# Changing a nanobody against Streptomyces Immunity protein 50

The nanobody covered a surface of Streptomyces Immunity protein 50 formed by strands near the C terminus, an N-terminal loop and helix, and a neighbouring turn.

Target sequence: MQWITLLNNPEGINAIYLQDPPDLHGVRIHEVSLQVEGPTLKLRFDLPAHPDHPPRKWLAQKYNTVQVELSFSGLKSISLSGFGTDISTDVSLTGEDGVNVKATSAGFHLQANATTAFVSKLSAYANEL

Starting nanobody: EVQLVESGGGLVQPGGSLRLSCAASGVTFSSTIRGWFRQAPGKGREFVATHADTRIIDRTNYADSVKGRFTISRDNAGNSVYLQMNSLRAEDTAVYYCLFIAFDGSVSSSFLDYWGQGTQVTVSS

The two are predicted to dock like this:
């Protein structure tokens, strides 16, 4: 709930949950991307809860996992260390002086501040958890 | 196919004003983020402003360097976005690009597909 209120386009995520979207605890990070355009940070990860109001297309394909790419544009600062093939972390968004993102776990650290944040990709797939 | 055409650039003295326009065609989505980026000579494109205007979000964001001087707006139909630039400085000299990010709640949207060709703004005495 709180984290999506910081996004400029939360409606796609809101539409696939009957109540609030999940808090970002223990999410699996798939990609961290830095681009000079903006500059921009992109963070792609799975939401930690199955959608309970999915589009019929997702039900027909038996998709159970939602993947989100967040873009943080007008990037002002970034600290990134540790990376690997299996990253699970809490992700925190806060709204001080633009948008702040923090994700820290054993062996992984990401912290950034940007002017704005939005969803740049929303998809689903079948995952056996 | 989405096309974006910027206009309104030109030569202006420091302290002057310009109003940029961006006309979009081929955009039929109801949820849109509209914005401006700029590219100064020898630099990458930098964020200037965005306006998110959806059913539940009405939010405007500005780069720190332009706050209080620039105002982003749109027409009623949402097919045009404007940038009112006041109190212009030499550092505002750049090619200004508009950007539309469209999202209709479907399973995939792309940020990078909707850039215009740019309009030159030159602030010089």
């Amino acid at each position: 709930m709180q984290w999506i209120t910081l996004l400029n386009n939360p409606e796609g995520i809101n539409a696939i949950y009957l109540q609030d979207p999940p808090d970002l605890h223990g999410v699996r990070i798939h990609e961290v991307s830095l681009q000079v355009e903006g500059p921009t940070l992109k963070l792609r990860f799975d939401l930690p809860a199955h959608p309970d109001h999915p589009p019929r297309k997702w039900l027909a394909q038996k998709y159970n996992t939602v993947q989100v790419e967040l873009s943080f544009s007008g990037l002002k600062s970034i600290s990134l260390s540790g990376f690997g093939t299996d990253i699970s972390t809490d992700v925190s968004l806060t709204g001080e002086d633009g948008v702040n993102v923090k994700a820290t776990s054993a062996g992984f650290h990401l912290q950034a501040n940007a002017t704005t944040a939005f969803v740049s990709k929303l998809s689903a797939y079948a995952n056996e958890l | 196919e989405v096309q974006l055409v910027e206009s309104g650039g030109g030569l202006v003295q420091p302290g002057g004003s310009l109003r940029l326009s961006c006309a979009a065609s081929g955009v039929t989505f109801s949820s849109t983020i509209r914005g401006w980026f700029r590219q100064a000579p020898g630099k990458g494109r930098e964020f200037v402003a965005t306006h998110a205007d959806t059913r539940i979000i009405d939010r405007t964001n500005y780069a720190d360097s332009v706050k209080g001087r620039f105002t982003i707006s749109r027409d009623n139909a949402g097919n045009s976005v404007y940038l009112q630039m006041n109190s212009l400085r030499a550092e505002d000299t750049a090619v200004y690009y508009c950007l539309f990010i469209a999202f209709d709640g479907s399973v995939s949207s792309s940020f990078l597909d909707y850039w215009g060709q740019g309009t030159q703004v030159t602030v010089s005495s």

All structures and binding outcomes here were computational estimates, and none was measured. Each mutant was built on and compared with the reference, the best design so far. Residues belong to the nanobody unless labelled as the target's.

## Arg59 to Gln, Val107 to Ala, Phe111 to Trp

In CDR2, Arg59 hydrogen-bonded to target Asn8 and the nearby backbone. In CDR3, Val107 grazed target Trp58 and Leu122, and Phe111 rested on target Phe118.

The changes were predicted to destabilize the complex greatly and were dropped. No reliable binding geometry emerged, so contacts could not explain the loss.

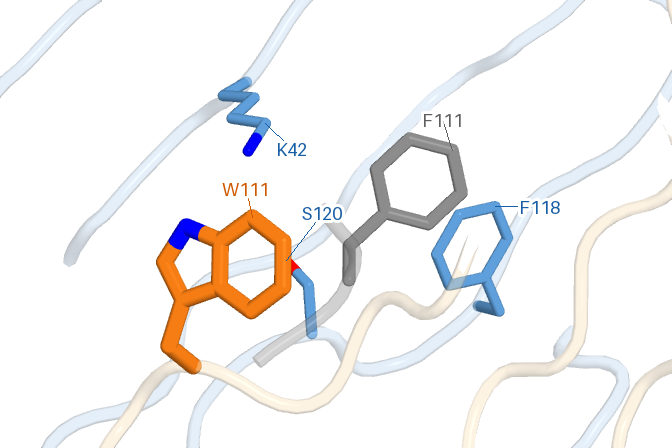
Phe111 to Trp, overlaid on the reference pose near target Phe118 and Ser120, with the old side chain gray, the new orange and target residues blue. Throughout, dashed lines are the polar contacts of just the one model drawn; a bond that most other predictions lack is treated as absent in the text.

## Thr50 to Asn, Ser108 to Glu

Thr50 in CDR2 lightly contacted target Asn8 and Thr116, while Ser108 in CDR3 brushed target Lys121 and Leu122.

This mutant was expected to be a stronger binder and became the reference. Asn50 remained peripheral, but Glu108 lay against target Trp58, perhaps outweighing two lost backbone hydrogen bonds to target Glu11.

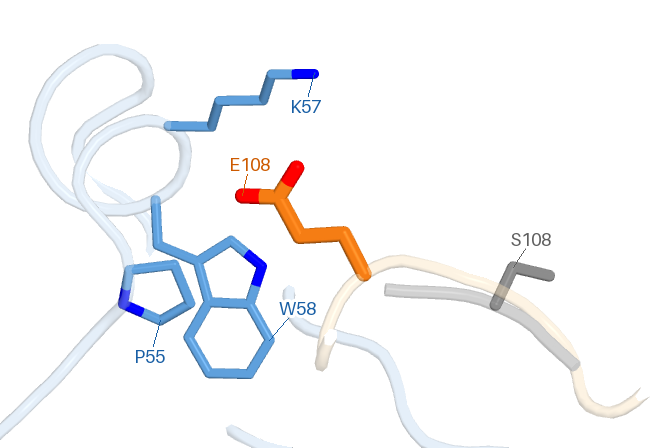
Ser108 to Glu near target Lys57 and Trp58, with the old binder overlaid on the new pose.

## Ile33 to Tyr, Asn50 to Gln, Val107 to Leu

Ile33 in CDR1 touched target Asn8, Asn9 and Phe118, and Asn50 grazed target Thr116. Val107 now nestled among target Ile16, Pro55, Trp58 and Leu122.

Predicted to impair binding, the set was discarded. Gln50 met target Thr116, but framework Asn61 lost its hydrogen bond there. Tyr33 lost target Asn9 and Leu107 kept only target Pro55, suggesting that the larger side chains fitted poorly.

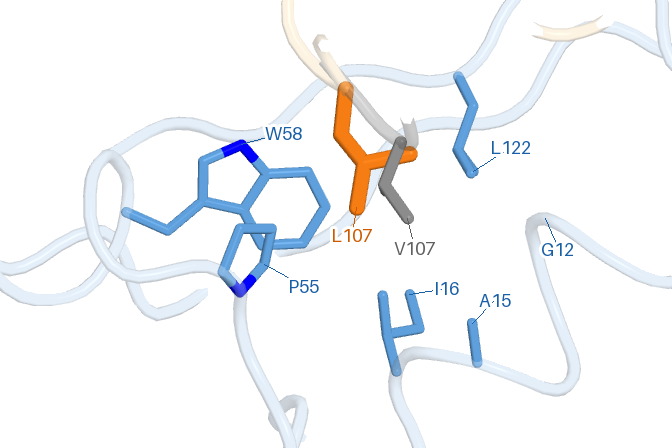
Val107 to Leu beside target Ile16, Pro55, Trp58 and Leu122.

## Ile56 to Tyr, Val107 to Ile

Ile56 in CDR2 lay against target Pro10 and Glu11, while Val107 occupied its hydrophobic patch.

The pair was expected to reduce affinity, and the reference stood. Tyr56 kept both partners. Ile107 gained target Lys57 but lost target Ile16 and Leu122, possibly because its extra carbon was hard to accommodate.

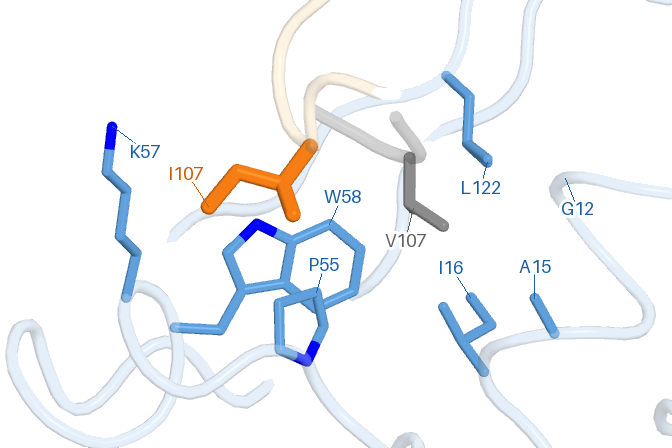
Val107 to Ile beside target Pro55, Lys57 and Trp58.

## Ile56 to Val, Ile57 to Val, Ile101 to Leu

Ile56 and Ile57 together covered target Asn8, Pro10 and Glu11, and Ile101 in CDR3 touched target Phe118.

These changes were predicted to be neutral and were not kept. All three positions retained their partners, suggesting tolerance for similar aliphatic side chains.

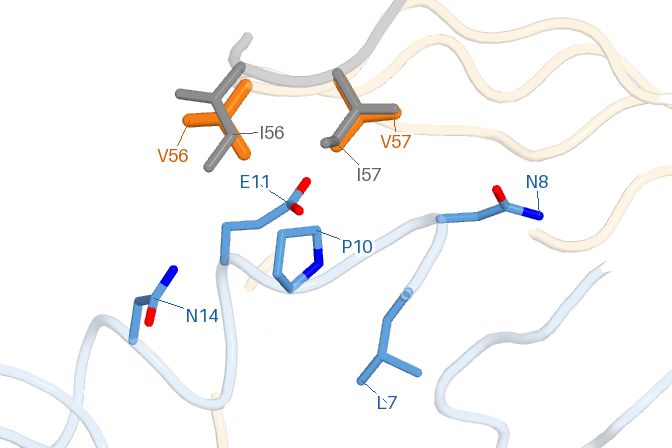
Ile56 to Val and Ile57 to Val near target Asn8, Pro10 and Glu11.

## Arg59 to Asn, Glu108 to Gln, Phe111 to Leu

Arg59 hydrogen-bonded to target Asn8 and the backbone of target Thr5, Leu6 and Leu7. Glu108 touched target Trp58, and Phe111 now contacted target Val119 and Ser120.

A much weaker binder was expected, so the reference stayed. Asn59 bonded only to target Asn8, probably lacking arginine's reach to the backbone carbonyls. Gln108 left target Trp58 and Leu111 shifted to target Phe118, so no single cause was isolated.

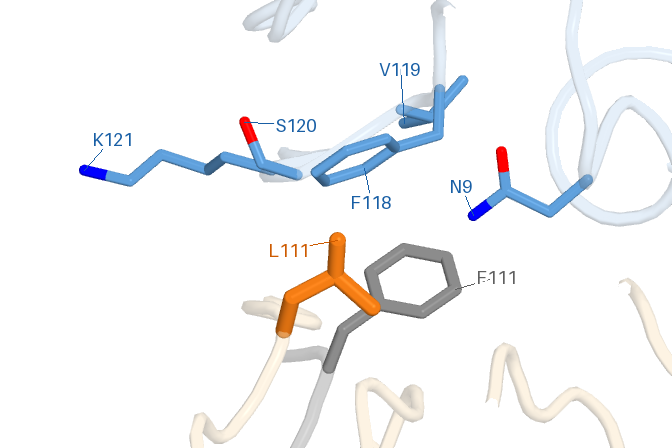
Phe111 to Leu near target Phe118, Val119 and Ser120.

## Thr32 to Tyr, Val107 to Gly, Phe111 to Gln

Thr32 in CDR1 had no lasting target contact. Val107 sat in the patch around target Trp58, and Phe111 against target Val119 and Ser120.

The combination was predicted to stabilize the complex and was carried forward. Gln111 contacted target Phe118 and formed a backbone-to-backbone hydrogen bond with target Ser120, and CDR2 regained its backbone bonds to target Glu11. These gains plausibly offset Gly107's sparse packing. Tyr32 made no steady contact.

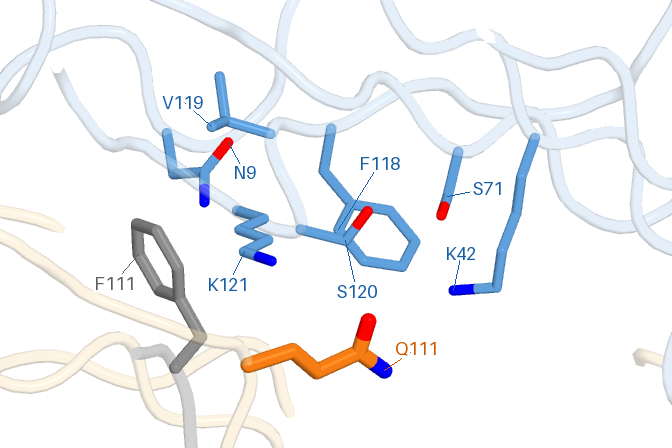
Phe111 to Gln near target Phe118 and Ser120.

## Gly107 to Val, Ser109 to Phe, Gln111 to Val

Gly107 skimmed the patch around target Trp58. Ser109 and Gln111 paired their backbones with target Leu122 and Ser120, respectively.

Expected to enhance affinity, these changes defined the next reference. Both backbone bonds survived, Val107 met target Trp58, and Phe109 settled against target Val119 and Leu122. The added hydrophobic contact probably helped, and valine's preference for extended backbones may have suited position 111.

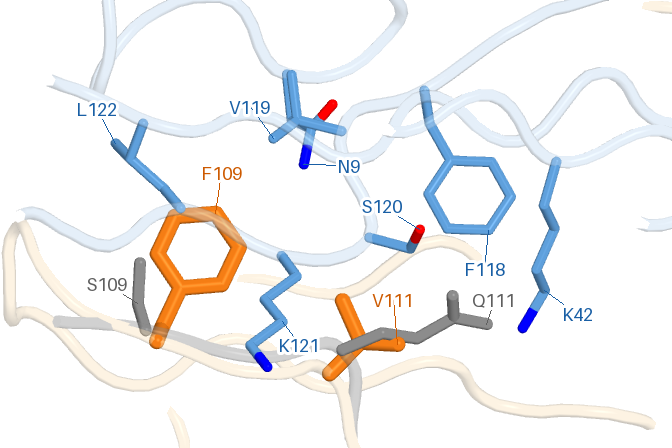
Gln111 to Val and Ser109 to Phe along target Phe118 through Leu122.

## Val107 to Thr, Ser110 to Arg, Val111 to Trp

Val107 touched target Trp58, Ser110 grazed target Ser120 and Lys121, and Val111 contacted target Phe118 and Ser120.

The changes were predicted to be deleterious and were set aside. Polar Thr107 lost steady contact, Arg110 gained none, and Trp111 traded target Phe118 for target Asn9 and Val119. Glu108 also lost a salt bridge to target Lys57, suggesting a shifted loop.

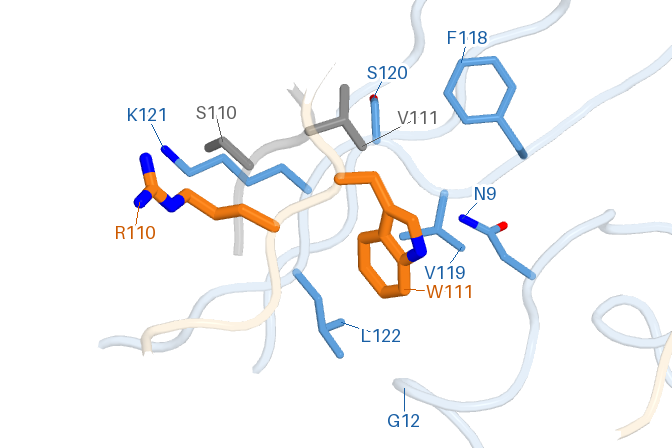
Val111 to Trp and Ser110 to Arg near target Asn9, Val119 and Ser120.

## Asn50 to Thr, Phe109 to Ala, Val111 to Gly

Asn50 brushed target Asn8 and Thr116, while Phe109 and Val111 lined the target strand from Phe118 to Leu122.

Binding was predicted to be severely impaired, and the reference held. Thr50 stayed marginal, while Ala109 and Gly111 lost their packing and both backbone bonds. The removed side chains had probably held the paired backbone in place.

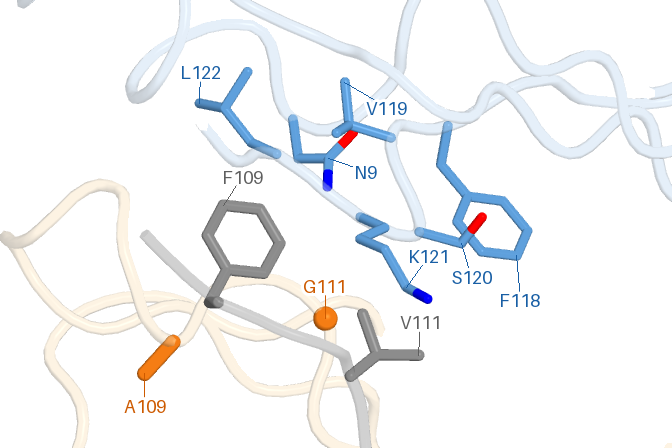
Phe109 to Ala and Val111 to Gly along target Phe118 through Leu122.

## Arg55 to Leu, Phe109 to Ala, Val111 to Glu

Arg55 in CDR2 only grazed target Glu11, whereas Phe109 and Val111 gripped the target strand.

This mutant, expected to be a weaker binder, was not retained. Leu55 and Glu111 preserved their predecessors' contacts, but Ala109 lost its packing and its bond to target Leu122, making the missing ring the likeliest cause.

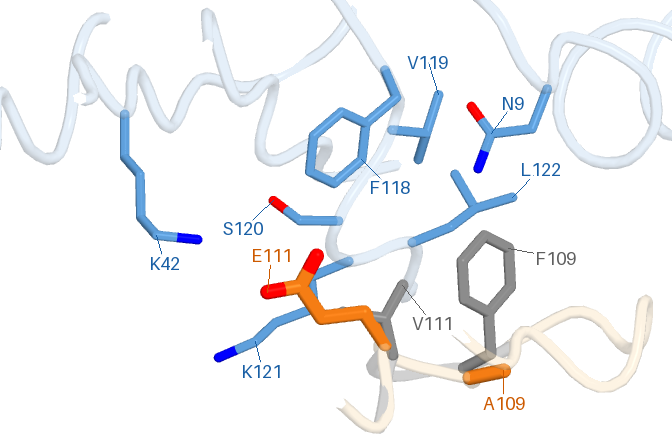
Val111 to Glu and Phe109 to Ala near target Phe118, Ser120 and Leu122.

## Phe103 to His, Phe109 to Tyr, Val111 to Met

Phe103 in CDR3 leaned on target Asn9, Phe109 on target Val119 and Leu122, and Val111 on target Phe118 and Ser120.

Predicted affinity was essentially unchanged, and the reference remained. His103 lost steady contact, but Tyr109 and Met111 preserved the strand interactions, which apparently mattered more.

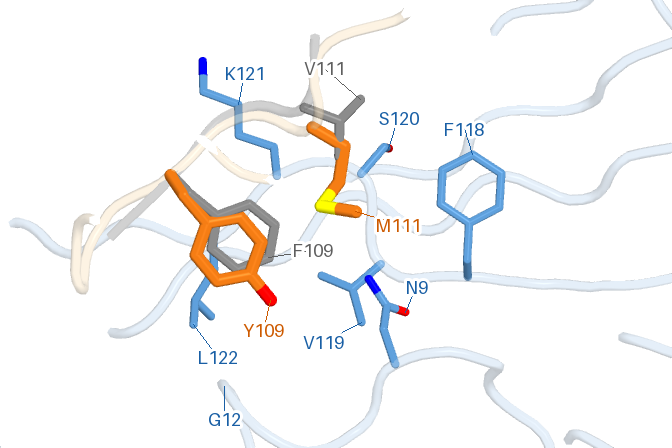
Phe109 to Tyr and Val111 to Met along target Phe118 through Leu122.

## Ala52 to Ile, Thr54 to Leu, Val107 to Leu

In CDR2, Ala52 touched target Asn8 and Thr54 hydrogen-bonded to target Glu11. Val107 rested on target Trp58.

The set was expected to reduce affinity sharply and was dropped. Ile52 kept its partner, but Leu54, lacking a hydroxyl, exchanged its hydrogen bond for contact with target Asn9. Leu107 moved from target Trp58 to target Pro55. Either loss could have contributed.

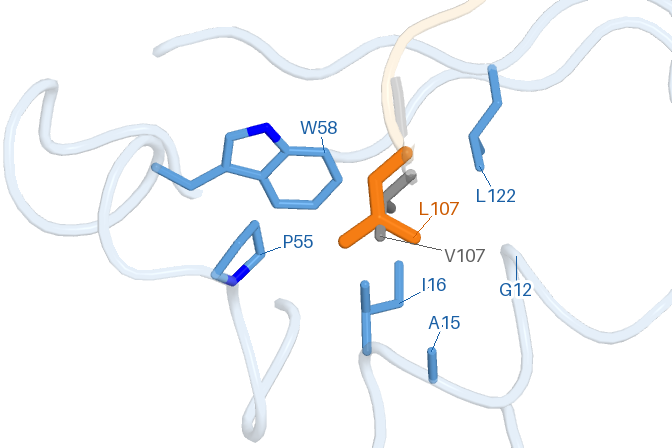
Val107 to Leu near target Pro55 and Trp58.

## Ala52 to Lys, Thr54 to Arg, Ser110 to Ala

Ala52 and Thr54 engaged target Asn8 and Glu11, while Ser110 skimmed target Ser120 and Lys121.

Strong destabilization of the complex was predicted, leaving the reference in place. The mutant could not be positioned reliably, so crowding by the long, charged side chains remained only a guess.

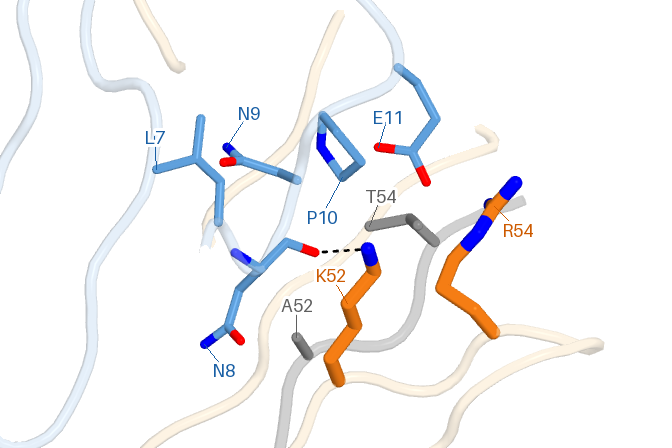
Ala52 to Lys and Thr54 to Arg near target Asn8 through Glu11.

## Ile56 to Lys, Phe103 to Gln, Glu108 to Tyr

Ile56 contacted target Glu11, and Phe103 target Asn9. Glu108 formed a salt bridge with target Lys57 and touched target Ser123.

The changes were predicted to be highly deleterious and were discarded. All three new residues made only glancing contacts, so lost packing and lost charge pairing probably acted together.

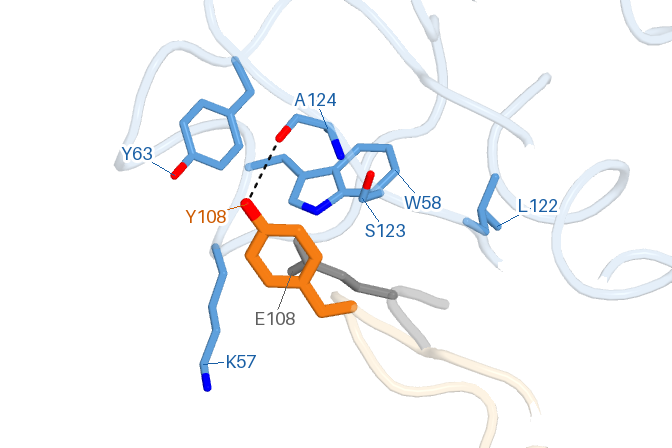
Glu108 to Tyr near target Lys57, Leu122 and Ser123.

## The final design and what the target favored

The best design combined Thr32 to Tyr, Thr50 to Asn, Ser108 to Glu, Ser109 to Phe and Phe111 to Val. It was expected to be a far stronger binder than the start.

Final nanobody: EVQLVESGGGLVQPGGSLRLSCAASGVTFSSYIRGWFRQAPGKGREFVANHADTRIIDRTNYADSVKGRFTISRDNAGNSVYLQMNSLRAEDTAVYYCLFIAFDGSVEFSVLDYWGQGTQVTVSS

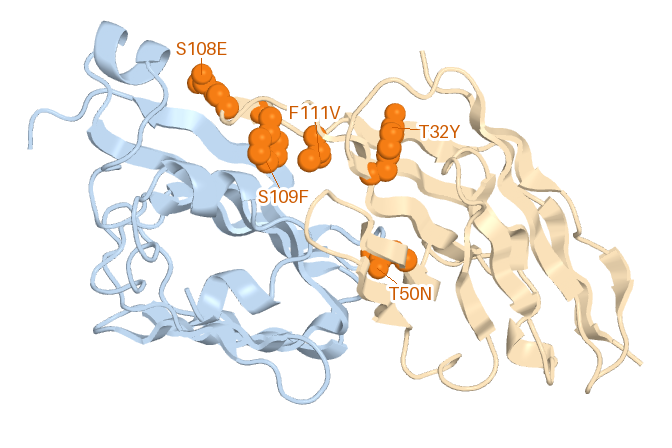
The final complex, with the target pale blue, the binder pale orange and side chains that differ from the start as orange spheres.

The predictions favored a CDR3 whose backbone paired with target Ser120 and Leu122, supported by an aromatic residue at 109 and valine or methionine at 111. They also favored valine at 107 against target Trp58 and glutamate at 108 near target Lys57. In CDR2, they favored keeping small Ala52, aliphatic residues at 56 and 57, and the hydrogen-bond donors Thr54 and Arg59. Framework Phe37, Arg45, Phe47, Asn61 and Asp64 also carried the modelled interface but were never varied.

Because changes always came in groups, these preferences were inferences. The predictions argued against shortening Arg59, putting alanine at 109 or tryptophan at 111, removing the charge at 108, and adding bulk at 52, 54 or 107.